# Nanobody contacts with a Maridesulfovibrio HPt domain-containing protein

## The starting design

The target was an HPt domain-containing protein from Maridesulfovibrio, and the binder was a 125-residue nanobody. Nothing was measured in a lab: every structure and outcome was a computed prediction. Numbering is sequential along each chain, not by an antibody scheme.

Target: MLGESTYIVKIDPDLIDLAPVLMESLNQELDKMMLHIDDANFEKIEELAHSSRGAALTFGFDAYARKLRQLKKTSLDKDVLETIIIFKELRLLLDNVEFI

Starting design: QVQLVESGGGVVQTGDSLMLSCTVSGHTFNTLLDGWFRQTPRKQREFVAAIFWDDGFTIYGNSVKGRFTVSRDNAKNMVYLRMNSLKPEDTAVYFCAVLEYRRGSGGGFERTWYWGQGTQVTVSS

Predicted starting complex, target first:
Amino acid sequence: MLGESTYIVKIDPDLIDLAPVLMESLNQELDKMMLHIDDANFEKIEELAHSSRGAALTFGFDAYARKLRQLKKTSLDKDVLETIIIFKELRLLLDNVEFI
Amino acid sequence: QVQLVESGGGVVQTGDSLMLSCTVSGHTFNTLLDGWFRQTPRKQREFVAAIFWDDGFTIYGNSVKGRFTVSRDNAKNMVYLRMNSLKPEDTAVYFCAVLEYRRGSGGGFERTWYWGQGTQVTVSS
């Protein structure tokens, strides 16, 4: 079992009510990216990572956005092990968010 | 600390099967995966197979997909690599590995790889 770690996100108070919708969207996009690993569609993974990064930056998810940039690179390089490791790290970040 | 001990290596013939075992002690809540890598004298260490701790998802290097299977027995703290249809190009030192991570400052993750001593597999023509 992976250990717990907290991902602190500074969020604009005016955006806090939108956080559940954002979290659902980011999780759904990550699920879509994972599905493309089985068919080796790294081009689609890169596209989804790029789109997710825009949303992440808008809401102050800076560490998540940096991981998505890394994911774009590993997908372009077709590095399957590193790509899946980053997927797991992205999921762990989303599962452990604490807004401040 | 995570400690790893491989066993099961040896000399076999082309077409044979072989199963490698790895005793893993010291898994923590930070364990992400158990894996197998291999190395020949002329090449960088090559990814062979991995099994993820949280959900049991498995992945394989392209050169072994369909021939090798990674598995884990949590009750025995064992990780296995079953190697079928062995070829001379599978000759290498095989290493068991564990990847752990922990939270770094700034919301990143620090990764730590632990490696076993390696076990030799030699596949004769």
């Amino acid at each position: 079992m992976l250990g717990e770690s907290t991902y602190i996100v500074k969020i604009d108070p005016d955006l806090i009510d939108l956080a559940p919708v954002l979290m659902e969207s980011l999780n759904q996009e990550l699920d879509k990216m994972m599905l493309h690993i089985d068919d080796a569609n790294f081009e689609k993974i890169e596209e989804l990572a790029h789109s997710s990064r825009g949303a992440a930056l808008t809401f102050g998810f800076d560490a998540y956005a940096r991981k998505l940039r890394q994911l774009k690179k590993t997908s372009l390089d077709k590095d399957v092990l590193e790509t899946i490791i980053i997927f797991k790290e992205l999921r762990l970040l989303l599962d452990n968010v604490e807004f401040i | 600390q995570v400690q790893l001990v491989e066993s099961g290596g040896g000399v076999v013939q082309t077409g044979d099967s072989l199963m490698l075992s790895c005793t893993v002690s010291g898994h923590t809540f930070n364990t992400l995966l158990d894996g197998w890598f291999r190395q020949t004298p002329r090449k960088q260490r090559e990814f062979v197979a991995a099994i993820f701790w949280d959900d049991g998802f498995t992945i394989y290097g392209n050169s072994v997909k369909g021939r090798f299977t990674v598995s884990r027995d949590n009750a025995k703290n064992m990780v296995y690599l079953r190697m079928n249809s062995l070829k001379p190009e599978d000759t290498a030192v095989y290493f068991c590995a564990v990847l752990e991570y922990r939270r770094g400052s700034g919301g990143g993750f620090e990764r730590t790889w632990y490696w076993g001593q390696g076990t030799q597999v030699t596949v004769s023509s």

The nanobody covered a hydrophobic helical patch formed by target L81, I84 and I85, using L32 and L33 of CDR1, framework F37 and F47, F52, F57 and I59 of CDR2, and L99 of CDR3. Binder D54 and D55 formed salt bridges with target K88. In CDR3, F109 lay against target E89, L92 and L93, R111 paired with target E82 and E89, and R103 reached target S5, T6 and Y7.

Each mutant was made from, and compared with, the best design so far, and was carried forward only if it improved on it.

## CDR1 and the target's N-terminal side

L33M left predicted affinity as it was. Methionine rested on target I85 just as leucine had, suggesting that either nonpolar side chain suited the spot.

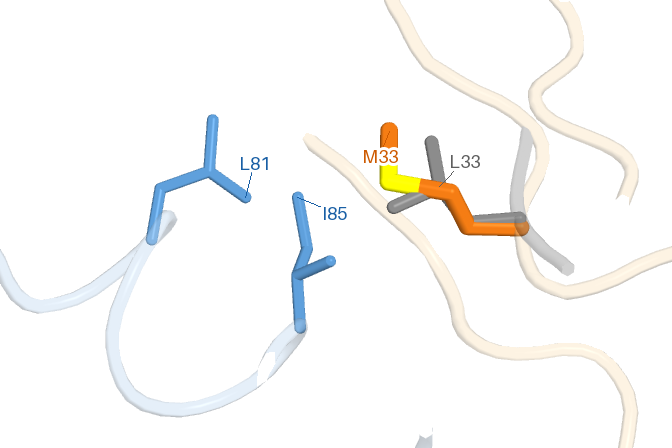
L33M near target L81 and I85, with the old side chain gray, the new one orange and target residues blue. Dashes in these pictures mark polar contacts in a single prediction; some don't hold up in repeat predictions, and the text doesn't count them.

For N30S, the prediction was no real change in binding. Asparagine had only brushed target M1, L2 and G3, and serine brushed L2, so little was at stake.

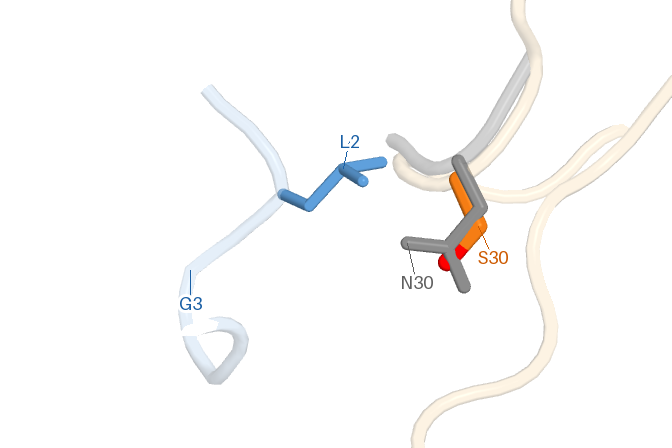
N30S near target L2 and G3.

Predicted affinity was flat for F29L/Y101P. L29 packed against target M1, which phenylalanine had only grazed, while P101 gave up tyrosine's packing on target L2 and L92. Binder I59 also traded target I84 for V80. These changes may have offset one another or each mattered little.

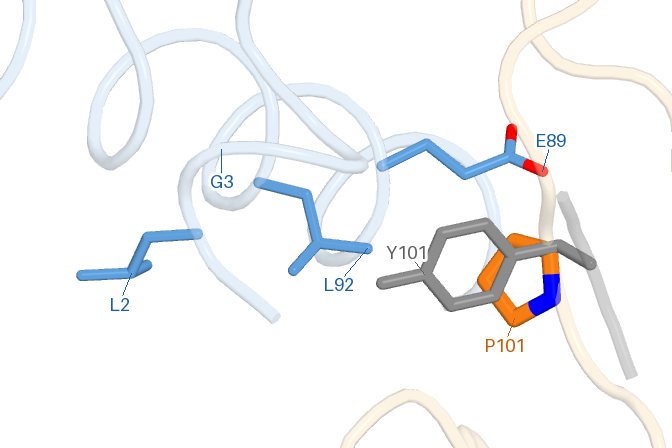
Y101P with target L2, G3, E89 and L92.

Y101F/G107S did not shift modelled affinity. F101 kept a ring against target L92 but lost L2, and S107, like glycine, only skimmed the target. The tyrosine hydroxyl appeared dispensable.

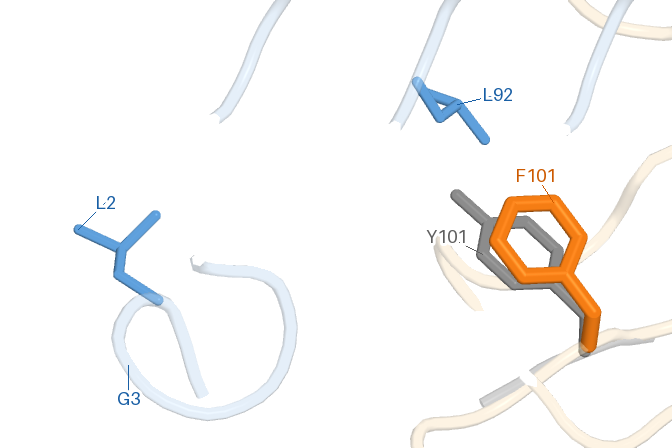
Y101F with target L2, G3 and L92.

G104D gave better predicted binding and was carried forward. Glycine had made no steady contact, and aspartate only grazed target G3 and T6. However, neighboring binder S105 gained a backbone-to-backbone hydrogen bond with target I8, a strand residue, while Y101 left target L2. Replacing a flexible glycine may have settled the loop against that strand.

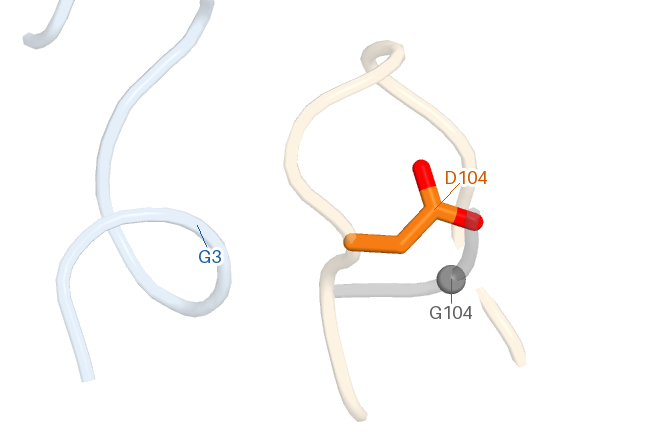
G104D near target G3.

## The CDR2 edge and the CDR3 arginines

Predicted affinity went up with T31I/F57Y, which became the best design so far. Position 31 made no steady contact before or after. Y57 kept the packing on target I84 and added a hydrogen bond to target D38, which phenylalanine's side chain could not make. Binder R103 also gained a hydrogen bond to the backbone of target S5. Tyrosine was a plausible contributor, but neither mutation was tested alone.

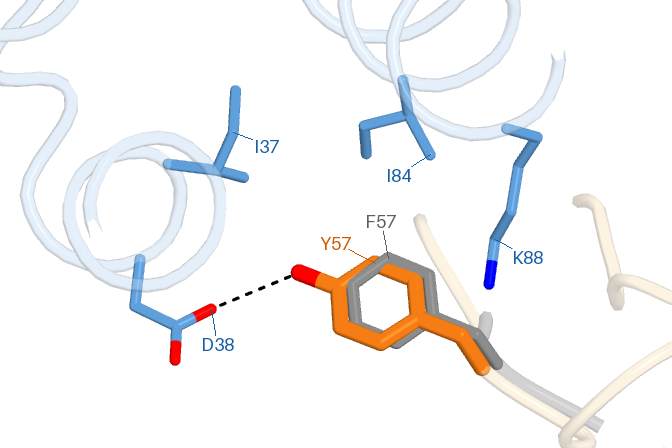
F57Y among target I37, D38, I84 and K88.

Y57L/R111L greatly weakened predicted affinity. L57 still met target I84 but could not bond to D38. L111 lay against target E89, without arginine's salt bridges to E82 and E89. Binder S105 lost its bond to target I8 and F109 its packing on target K67, although other CDR3 hydrogen bonds appeared. Leaving the glutamates without a positive partner was probably costly, though the two mutations were not separated.

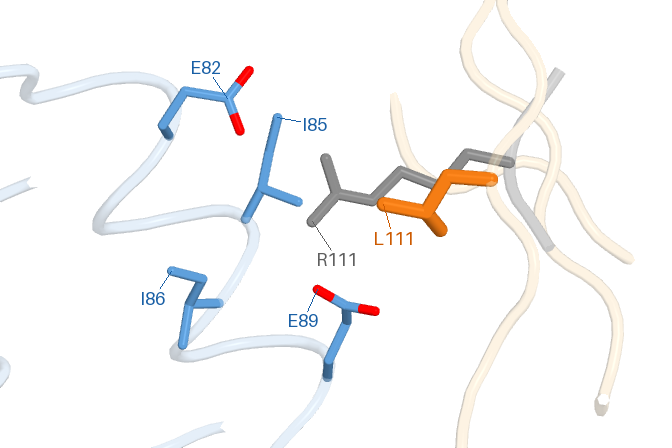
R111L with target E82, I85, I86 and E89.

For R103L, the prediction was better binding, and the mutation was kept. Arginine had packed on target S5 and N96 and bonded to the S5 backbone. Leucine stayed against S5, bonded to it through its own backbone, and packed on target L93 in place of N96. Binder I59 also picked up target V80. A shorter, nonpolar side chain apparently suited this spot beside a target leucine.

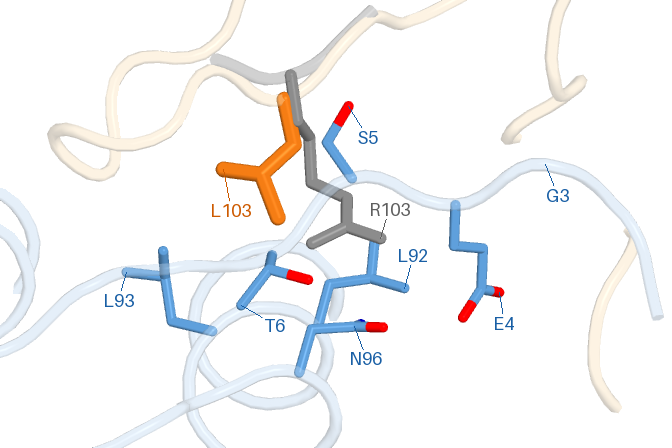
R103L among target S5, T6, L92, L93 and N96.

Modelled affinity stayed level with G106D. Like glycine, aspartate made only glancing contact with target Y7, A63 and R66, forming no salt bridge with that arginine. Binder L103 lost its packing on target L93 at no evident cost.

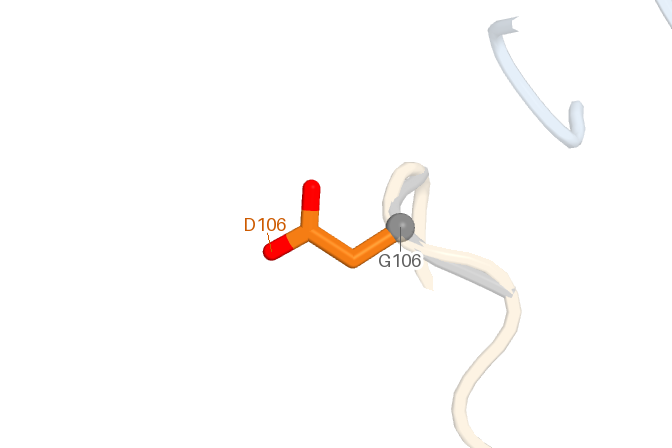
G106D, with no target residue close enough to be drawn.

## Around target K88 and K67

D54G left predicted affinity about the same. Glycine gave up both packing and a salt bridge with target K88, perhaps tolerated because binder D55 remained to pair with it. The bond from binder Y57 to target D38 also disappeared, so that bond did not seem essential.

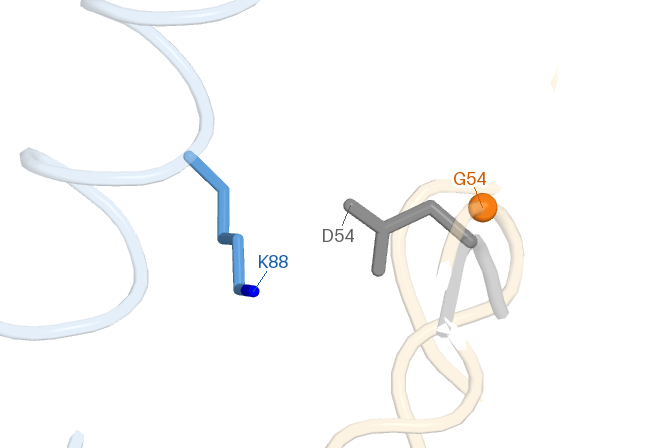
D54G beside target K88.

F109D meant worse predicted binding. The ring had packed against target K67, E89, L92 and L93, whereas aspartate made only a salt bridge with K67. Binder Y101 gained contact with target E89, but S105 lost its bond and packing with target I8. An ion pair was apparently a poor exchange for a large side chain covering the leucines.

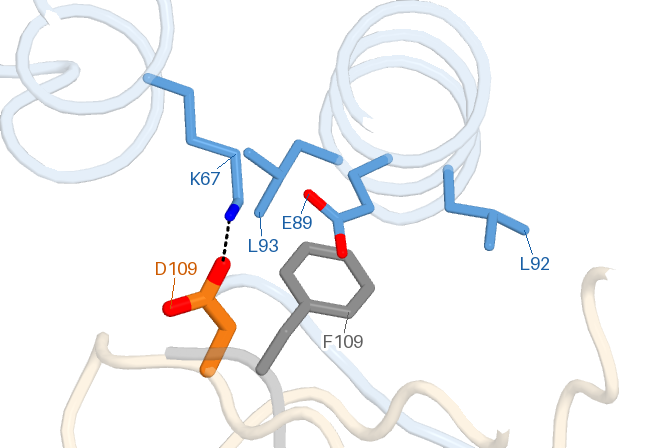
F109D among target K67, E89, L92 and L93.

Predicted affinity went down with D55G/W113V. G55 lost the salt bridge to target K88, V113 lost tryptophan's faint contact with target I85, and binder L99 no longer packed on I85. D55 may have been the more important aspartate, but disturbed packing around I85 could also explain the decline.

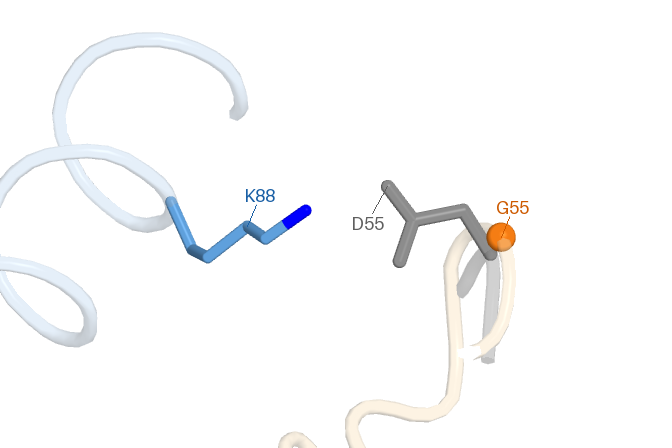
D55G beside target K88.

## The helical patch and the CDR3 loop

I59F left modelled affinity essentially unchanged. Phenylalanine covered target V80, L81 and I84 as isoleucine had, so extra bulk fitted without apparent benefit. Binder F29 gained contact with target L2, and Y57 again lost its bond to target D38.

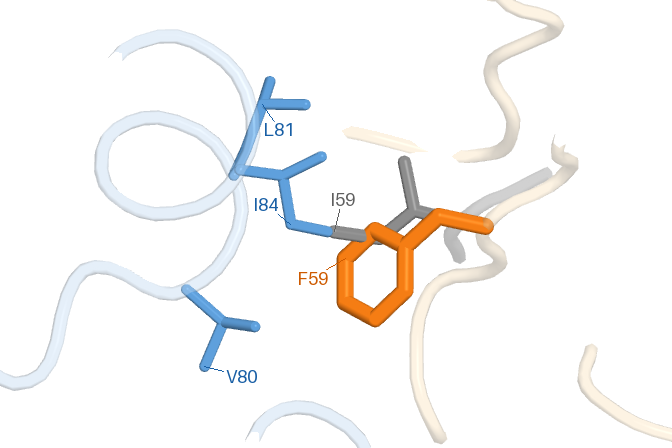
I59F against target V80, L81 and I84.

For G107Y/R111Y, the prediction was far worse binding. Y107 only grazed target A63. Y111 packed on and hydrogen-bonded to target E89, but both salt bridges were gone. Binder L99, L103 and S105 also lost, respectively, packing on target I85, packing on L93 and the bond to I8. Bulk at 107 may have contributed, but this result and that of Y57L/R111L together suggested a need for arginine's charge.

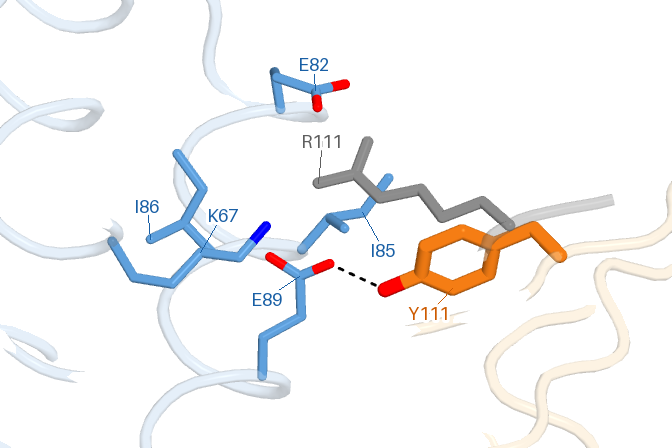
R111Y with target K67, E82, I85, I86 and E89.

Predicted affinity held steady with S105P. Proline preserved both the packing and the backbone hydrogen bond with target I8. Proline has no backbone NH, so the bond presumably used its carbonyl oxygen and did not need serine's side chain.

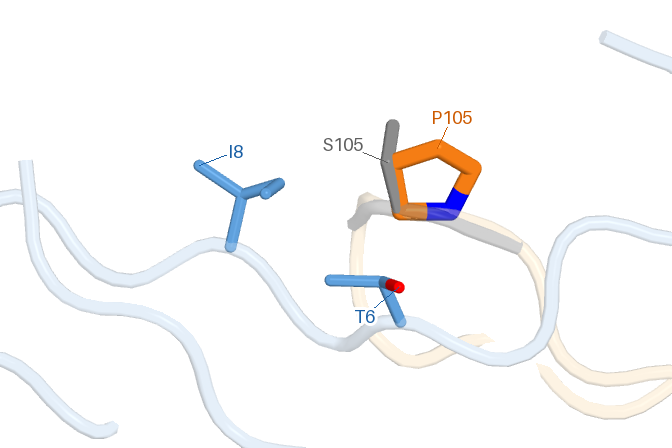
S105P beside target T6 and I8.

D104Y left predicted affinity where it was. Aspartate had brushed target T6 and Y7, and tyrosine brushed S5 and T6. Binder L103 and S105 lost packing on target L93 and I8, respectively, but the backbone bond to I8 survived. The earlier gain from G104D therefore more likely reflected loop shape than negative charge.

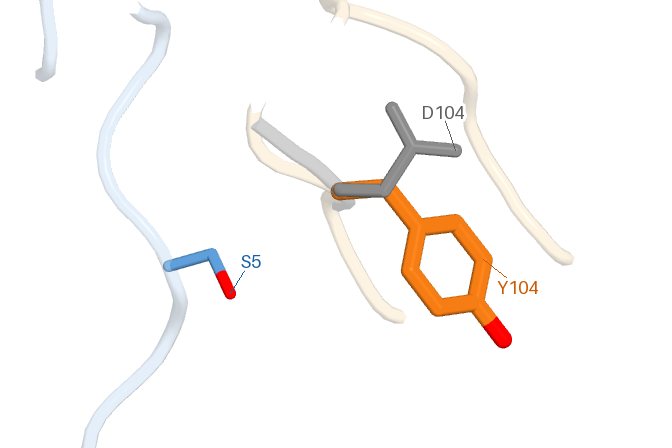
D104Y near target S5.

## The final design

The best design overall carried T31I/F57Y/R103L/G104D. Its predicted binding was far better than that of the starting design, and its interface was modelled with confidence.

Final design: QVQLVESGGGVVQTGDSLMLSCTVSGHTFNILLDGWFRQTPRKQREFVAAIFWDDGYTIYGNSVKGRFTVSRDNAKNMVYLRMNSLKPEDTAVYFCAVLEYRLDSGGGFERTWYWGQGTQVTVSS

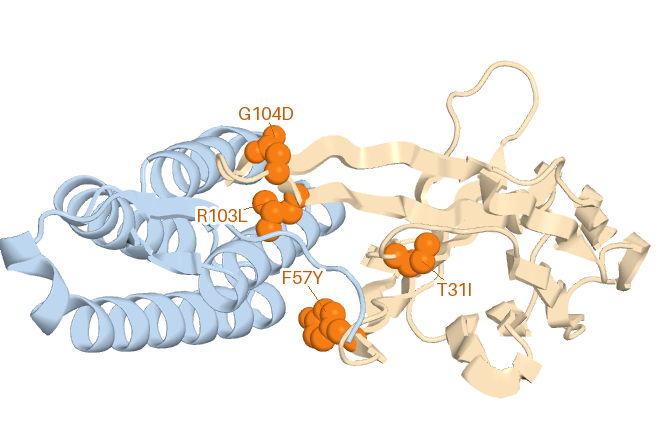
The final complex, with the target pale blue, the binder pale orange and side chains that differ from the start as orange spheres.

## What the target wants from a binder

The predictions favored nonpolar cover over target V80, L81, I84 and I85, supplied by binder L32, L33, F47, F52, Y57, I59 and L99, with some latitude at 33 and 59. Beside target L92 and L93, they favored a large hydrophobic residue at binder 109 and leucine over arginine at 103.

They also favored binder R111 opposite target E82 and E89, an aspartate at 55 opposite target K88, and tyrosine at 57 near target D38, although each preference rested on paired mutations. Binder D54 was dispensable.

Finally, they favored a CDR3 shape that let the backbone of binder 105 bond to target I8, with aspartate or tyrosine rather than glycine at 104. The changes to avoid were an acidic residue at 109, probably an uncharged one at 111, and the pairing of D55G with W113V.